Changing a nanobody against a Bifidobacterium GntR family regulator

The starting design is a 122-residue nanobody, modelled against a GntR family transcriptional regulator from Bifidobacterium, possibly just one domain of it. Residues are numbered sequentially along each chain, not by an antibody scheme. Every structure and every shift in binding here is computed, not measured.

Target sequence: MAIEIPDGRPVFVKVADRLAEAIAEGLVADGERIPSTTEISTAYQINPATVLKGMNLLVDRGLLEKRRGLGMFVTAGAGRSVRERRRSELLNGRFQDLVEEAKSLDVSREDLDAIIERVYQ

Starting nanobody: QVQLQESGGGLVQAGGSLRLSCAASGNISSFYRVGWYRQAPGKERELVAGIRNDGRTNYADSVKGRFTISRDNAKNTVYLQMNSLKPEDTAVYYCAVADDMVRALFGDFRYWGQGTQVTVSS

Computed backbone of the complex, before any changes:
Amino acid sequence: MAIEIPDGRPVFVKVADRLAEAIAEGLVADGERIPSTTEISTAYQINPATVLKGMNLLVDRGLLEKRRGLGMFVTAGAGRSVRERRRSELLNGRFQDLVEEAKSLDVSREDLDAIIERVYQ
Amino acid sequence: QVQLQESGGGLVQAGGSLRLSCAASGNISSFYRVGWYRQAPGKERELVAGIRNDGRTNYADSVKGRFTISRDNAKNTVYLQMNSLKPEDTAVYYCAVADDMVRALFGDFRYWGQGTQVTVSS
């Protein structure tokens, strides 16, 4: 998904989400330096302060760390952390909401079990 | 400008193996990263494996230990060896390249192949 395509989110959030996804996919390894704010700003014509704001969201989450004079680096375990958080948000949020909606429509537990069995095949 | 051509797909029994090839019209070693992606019907395209210009590889958790990505610079070709295939590996497999690290990280893969179908029967 190109960062430049409007989707209603602030640009710094899109920068943060894109970098987090890249970390989760292993496109940049734990301990590696990510591109500088200038490199990203130049490539996508995003204000450098906006890029930095997005990176700082990931620093706040413990996924990036600044090393003085060297740049921003992916922290140890960051990729696993992003994947674990996504799994938790699915299981404790969206999936739970869908099951509650199914119950309100009188979907039986047996019907849900059958769907799960079909998907896991 | 850069053209990518996948080959090697087909129908295979579960437990079998296939080797996919991605041939490039340009110097494949000049790209920051070459990746294999797949898309099953009704699902979003997902990363399978990638190889960087420095030789580092990465794999989706679902294929680790079963799939191996490799590169032959002399032939301008990237391979995906797929062993112990499962029905859930059924998808169209795409080769894609990113020119530099920024584009790779932002998912801005400039060139994609046409795709090759892999079907794994149970």
């Amino acid at each position: 998904m190109a960062i430049e395509i409007p989707d209603g989110r602030p640009v710094f959030v899109k920068v943060a989400d894109r970098l987090a996804e890249a970390i989760a996919e292993g496109l940049v390894a734990d301990g590696e330096r990510i591109p500088s704010t200038t490199e990203i700003s130049t490539a996508y014509q995003i204000n450098p302060a906006t890029v930095l704001k997005g990176m700082n969201l990931l620093v706040d989450r413990g996924l990036l760390e600044k090393r003085r004079g060297l740049g921003m680096f992916v922290t140890a375990g960051a990729g696993r952390s992003v994947r674990e958080r996504r799994r938790s948000e699915l299981l404790n949020g969206r999936f739970q909401d869908l099951v509650e909606e199914a119950k309100s429509l009188d979907v039986s537990r047996e019907d849900l079990d059958a769907i799960i069995e079909r998907v896991y095949q | 400008q850069v053209q990518l051509q996948e080959s090697g797909g087909g129908l295979v029994q579960a437990g079998g193996s296939l080797r996919l090839s991605c041939a490039a019209s340009g110097n494949i070693s000049s790209f920051y990263r070459v990746g294999w992606y797949r898309q099953a019907p009704g699902k979003e395209r997902e990363l399978v494996a990638g190889i960087r210009n420095d030789g580092r590889t990465n794999y989706a958790d679902s294929v680790k230990g079963r799939f191996t990505i490799s590169r032959d610079n002399a032939k301008n070709t990237v391979y995906l060896q797929m062993n112990s295939l499962k029905p859930e590996d059924t998808a169209v497999y795409y080769c894609a390249v990113a020119d530099d690290m920024v584009r790779a990280l932002f998912g801005d893969f400039r060139y994609w192949g046409q795709g090759t179908q892999v079907t794994v029967s149970s």

The binder's CDR3 loop lays M101, V102, L105 and F106 across a largely hydrophobic target surface that includes L19, V28, P35, I40 and Y44, while its D108 hydrogen-bonds to Y44. In CDR2, R52 and R56 form salt bridges with target E32, and N58 hydrogen-bonds to the backbone of target E25. CDR1 residue R33 touches target L27, and framework D61 pairs with target R83. Each trial is compared with the baseline, the best design so far.

In trial 1, grafting Y32->R onto the baseline is predicted to loosen its grip. This CDR1 tyrosine only brushes target L27, and arginine finds no lasting partner. Binder M101 also loses contact with target V28 and P35, so the tyrosine may matter indirectly, by supporting the neighboring loop.

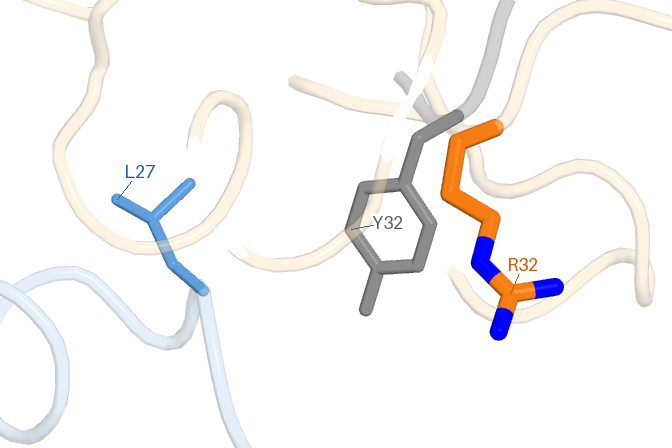
Y32->R beside target L27, with the old side chain gray, the new one orange and target residues blue. Here and below, any dashes link polar atoms that lie close in one sampled model; the text counts only contacts that most of the models share.

For this binder, Y32->M + R56->S in trial 2 greatly hinders predicted binding. Neither new side chain engages the target. The salt bridge from binder position 56 to target E32 disappears, as does binder N58's backbone hydrogen bond. Serine is probably too short to reach across, though either change could be responsible.

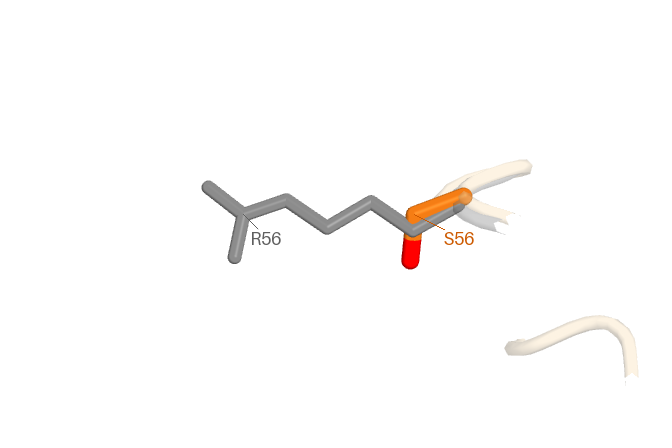
R56->S, with the old binder laid onto the new pose and no target residue near enough to draw.

As I read trial 3, Y32->D + G107->R is a predicted loss for binding. The aspartate has no stable target contact. In CDR3, arginine replaces a glycine that grazed target M1 and R18. It gains a salt bridge to target E25 but brings positive charge close to R18, which may offset the benefit.

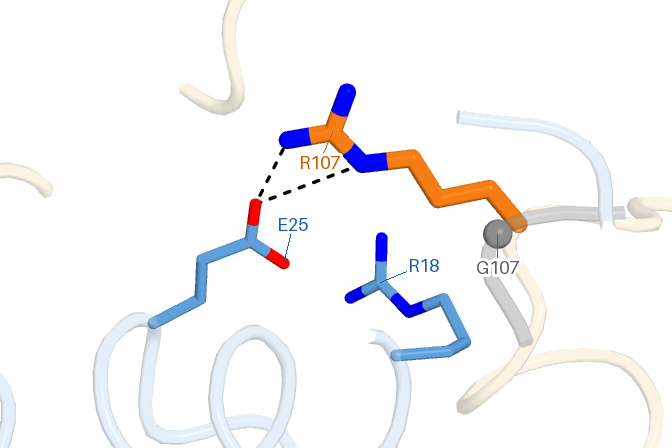
G107->R with target R18 and E25.

Trial 4, F106->T + D108->M, is worth a look because it severely impairs predicted binding. The binder gives up both a ring nestled among target I3, V15, R18, L19, I40 and Y44 and a hydrogen bond to Y44. No reliable pose emerges, so the new contacts cannot be read.

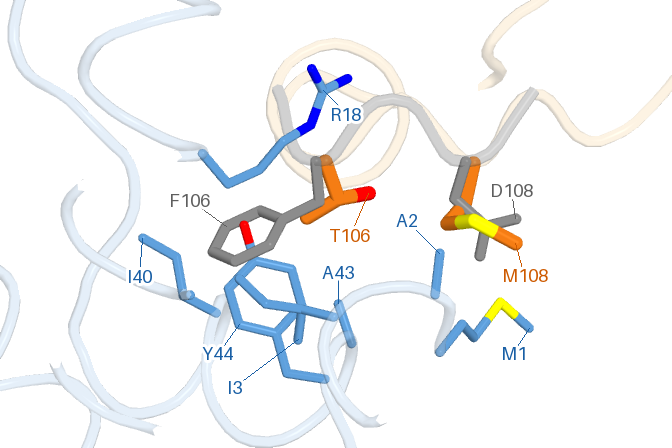
F106->T + D108->M with target residues including I3, R18, I40 and Y44.

The M101->Q + V102->T variant of trial 5 is predicted to bind more strongly. Glutamine gives up methionine's contact with target V28 but keeps P35 and hydrogen-bonds to the backbone of target R33. Threonine, about the size of valine, stays against target P35, I40 and Y44 while losing touch with E39. A little polarity may suit this edge of the hydrophobic patch, but neither change can be credited alone. Both enter the baseline.

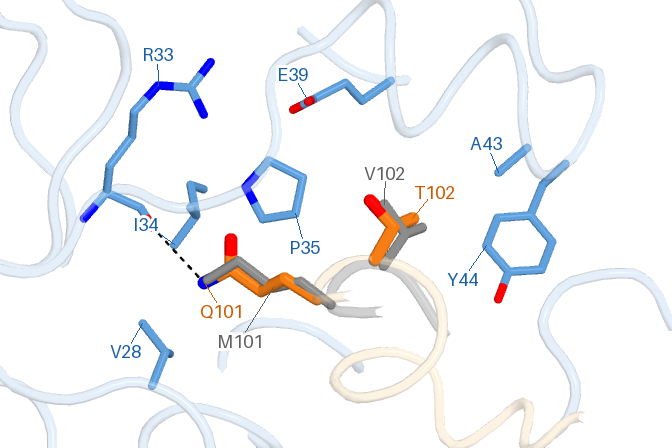
M101->Q + V102->T with target residues including V28, R33, P35 and Y44.

In trial 6, the binder with R56->Y is predicted to outbind the baseline. Tyrosine gives up the salt bridge to target E32, keeps contact with A29 and hydrogen-bonds to the backbone of G26. Binder R52 still pairs with E32, so a firm ring against this target loop may be worth more than another flexible charge. Y56 is carried forward.

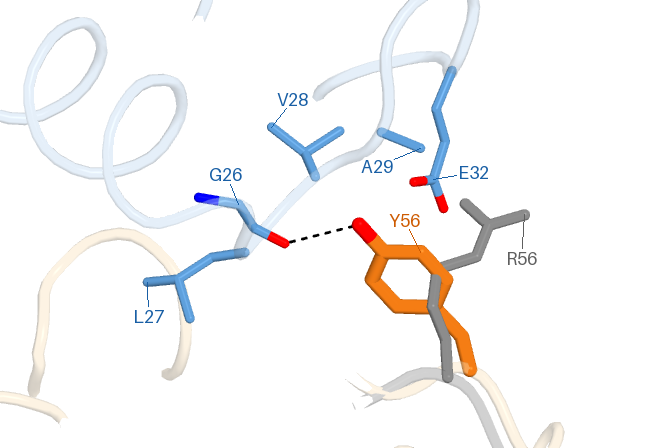
R56->Y with target G26, L27, V28, A29 and E32.

In trial 7, adding Y32->D + T102->I to the baseline is expected to loosen its grip sharply. Binder Y32, now grazing target E32, gives way to an aspartate with no partner. Isoleucine reaches target E39 and A43 but leaves Y44, and binder Q101 loses its backbone hydrogen bond. The extra bulk may displace CDR3, though the aspartate could also be at fault.

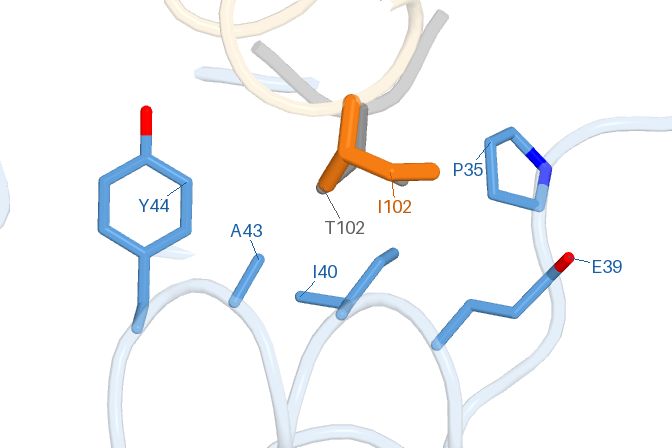
T102->I with target P35, E39, I40, A43 and Y44.

For this binder, D99->E in trial 8 is roughly neutral for predicted binding. Neither acid makes sustained contact with the target, so lengthening this CDR3 side chain presumably matters little. The baseline keeps D99.

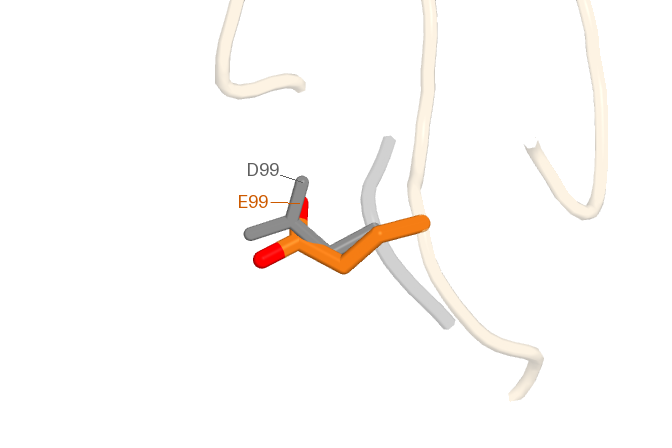
D99->E, with no target residue near enough to draw.

The way I see it, T102->H in trial 9 is a large predicted loss. Histidine trades target I40 for A43 and hydrogen-bonds to Y44 through its backbone. Meanwhile binder R103 loses its contacts with target A43 and Y44, and binder D108 loses its bond to Y44. The ring seems to fit only at its neighbors' expense.

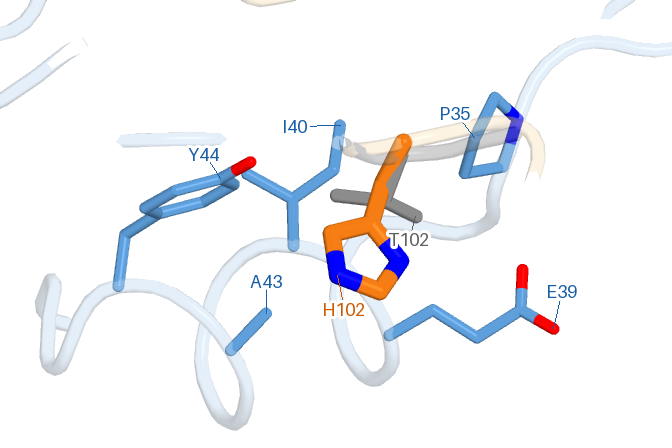
T102->H with target P35, E39, I40, A43 and Y44.

T102->P, in trial 10, merits attention because it impairs computed binding. Proline touches target P35 and E39 but lacks threonine's contacts with I40 and Y44. Small size is apparently not enough, and proline's constrained backbone may bend the loop away from these residues.

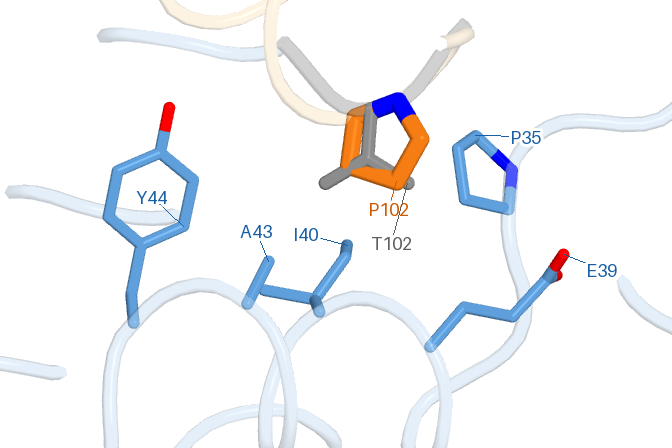
T102->P with target P35, E39, I40, A43 and Y44.

The F106->L variant of trial 11 is expected to bind less strongly. Leucine keeps target I3, R18 and Y44 and picks up M1, but no longer reaches L19 or I40. It seems to fill less of the hydrophobic hollow while offering no polar bonds in return.

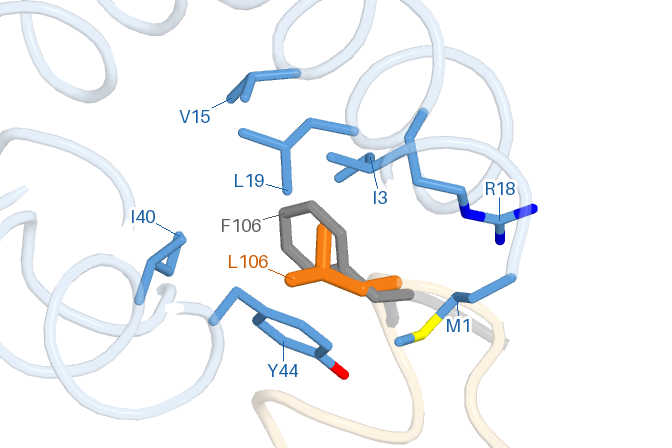
F106->L with target residues including I3, R18, L19, I40 and Y44.

In trial 12, the binder with Y56->H + D108->N is predicted to fall far short of the baseline. The shorter histidine only skims target G26 and A29, losing the backbone hydrogen bond. Asparagine rests against target Y44 without the bond that aspartate made. Either loss could explain the result, as could binder D54 now lying near the like-charged target E32.

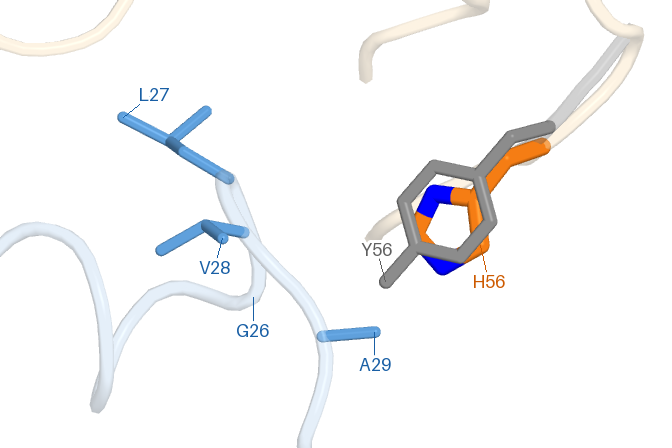
Y56->H with target G26, L27, V28 and A29.

Grafting Y56->K + G107->P onto the baseline in trial 13 is predicted to weaken its hold greatly. The binder loses the tyrosine that met target G26 and A29, and a flexible glycine near target R18 becomes rigid. Proline might distort CDR3, but the modelled placement is too uncertain to tell.

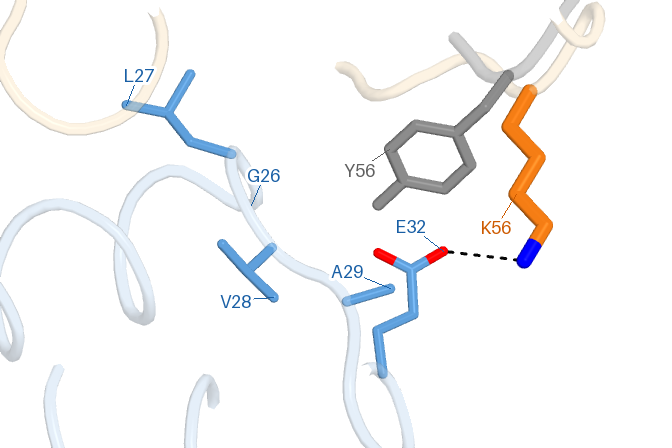
Y56->K with target G26, L27, V28, A29 and E32.

For this binder, R52->D + R103->Y in trial 14 badly hinders predicted binding. An acid replaces the binder's salt-bridge partner for target E32, inviting repulsion, and a stiff ring replaces the arginine lying along target A43 and Y44. The prediction settles on no dependable arrangement, so the cause stays open.

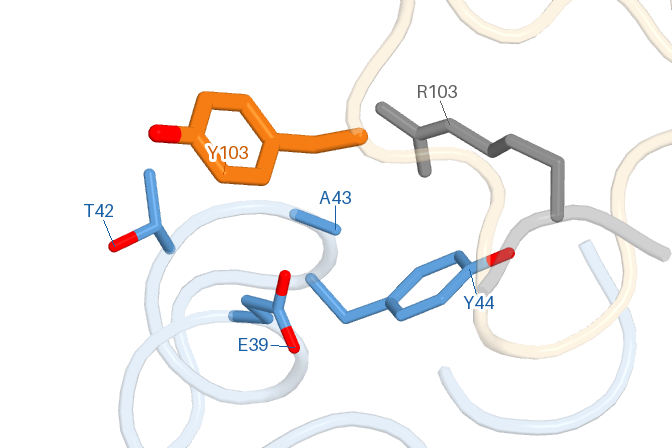
R103->Y near target E39, T42, A43 and Y44, with the variant laid onto the earlier design's pose.

To my eye, T102->R in trial 15 is a major loss for predicted binding. There is no trustworthy pose to inspect. Threonine sat against target P35, I40 and Y44, and a long, charged side chain is plausibly too much for that space, consistent with the histidine result.

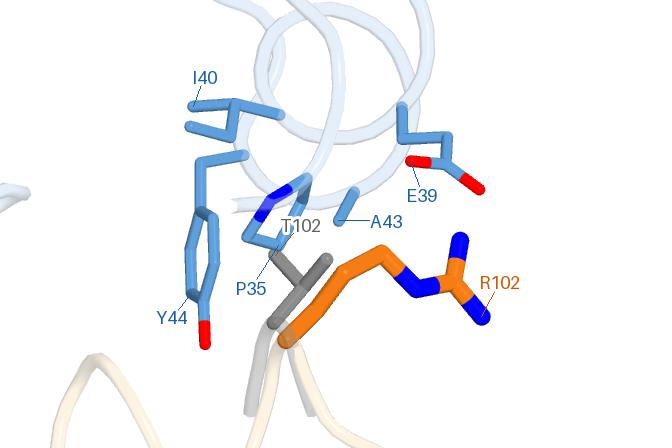
T102->R with target P35, E39, I40, A43 and Y44.

Trial 16, F106->N, is worth a look because it hardly moves predicted binding. Asparagine leaves target R18, L19 and I40, but hydrogen-bonds to E4, Y44 and the backbone of I3. These bonds may repay the lost hydrophobic contact, which leucine could not do. The baseline keeps F106.

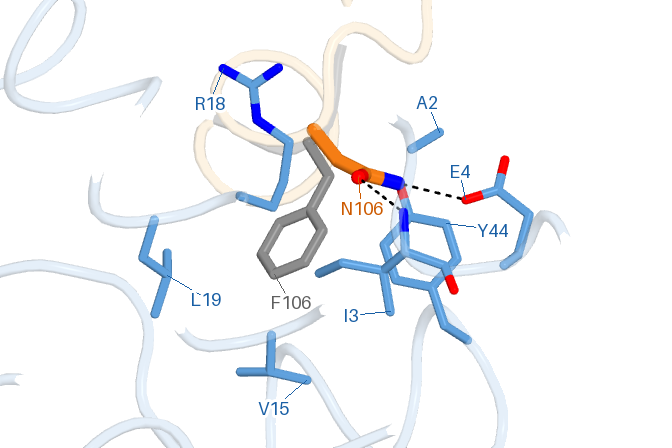
F106->N with target residues including A2, I3, E4 and Y44.

The Q101->R variant of trial 17 is predicted to bind more weakly. Arginine preserves the contact with target P35 and the hydrogen bond to the backbone of target R33, but puts its own positive charge near that residue's. Repulsion is a likely cost, and binder T102 also slips off target Y44.

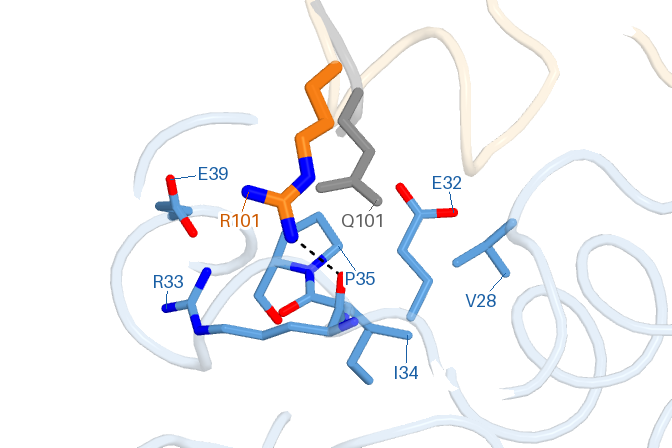
Q101->R with target residues including E32, R33, I34 and P35.

In trial 18, the binder with Y32->L + R103->Y is predicted to underperform the baseline by a wide margin. It gives up a light touch on target E32 and the arginine lying against target A43 and Y44, and no credible pose remains. Both variants carrying R103->Y fare badly, but each includes another change, so its own effect is unknown.

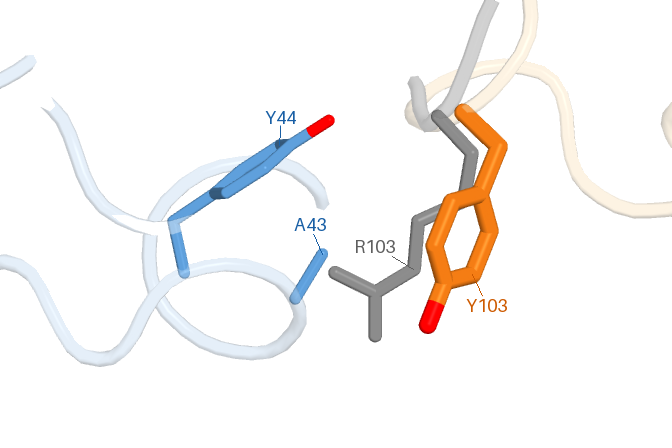
R103->Y with target A43 and Y44.

The best design overall is the baseline from trial 6, carrying R56->Y + M101->Q + V102->T. It is predicted to bind better than the start, with a confidently modelled interface.

Final nanobody: QVQLQESGGGLVQAGGSLRLSCAASGNISSFYRVGWYRQAPGKERELVAGIRNDGYTNYADSVKGRFTISRDNAKNTVYLQMNSLKPEDTAVYYCAVADDQTRALFGDFRYWGQGTQVTVSS

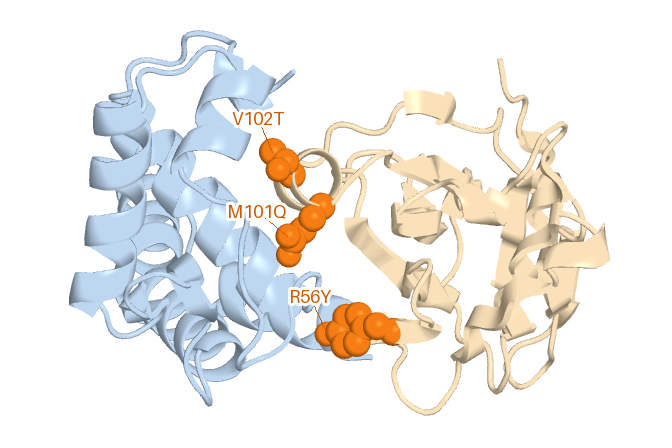
The whole final complex, with the target pale blue, the binder pale orange and side chains that differ from the start as orange spheres.

The predictions favor a binder whose CDR3 covers the target's hydrophobic patch and hydrogen-bonds around its rim. Binder position 102, against target P35, I40 and Y44, does best with a compact residue such as threonine, and position 101 with a neutral glutamine reaching the backbone of target R33. Position 106 suits either phenylalanine that fills the hollow or asparagine that bonds at its edge. In CDR2, tyrosine at 56 is favored against target G26 and A29. The binder's R52, N58, D61, R103, L105 and D108 also carry the modelled interface, though none is changed alone.

The predictions argue against bulky residues or proline at binder position 102, arginine at 101 and leucine at 106. They also favor keeping binder Y32: it has little direct contact, yet every variant that replaces it fares worse.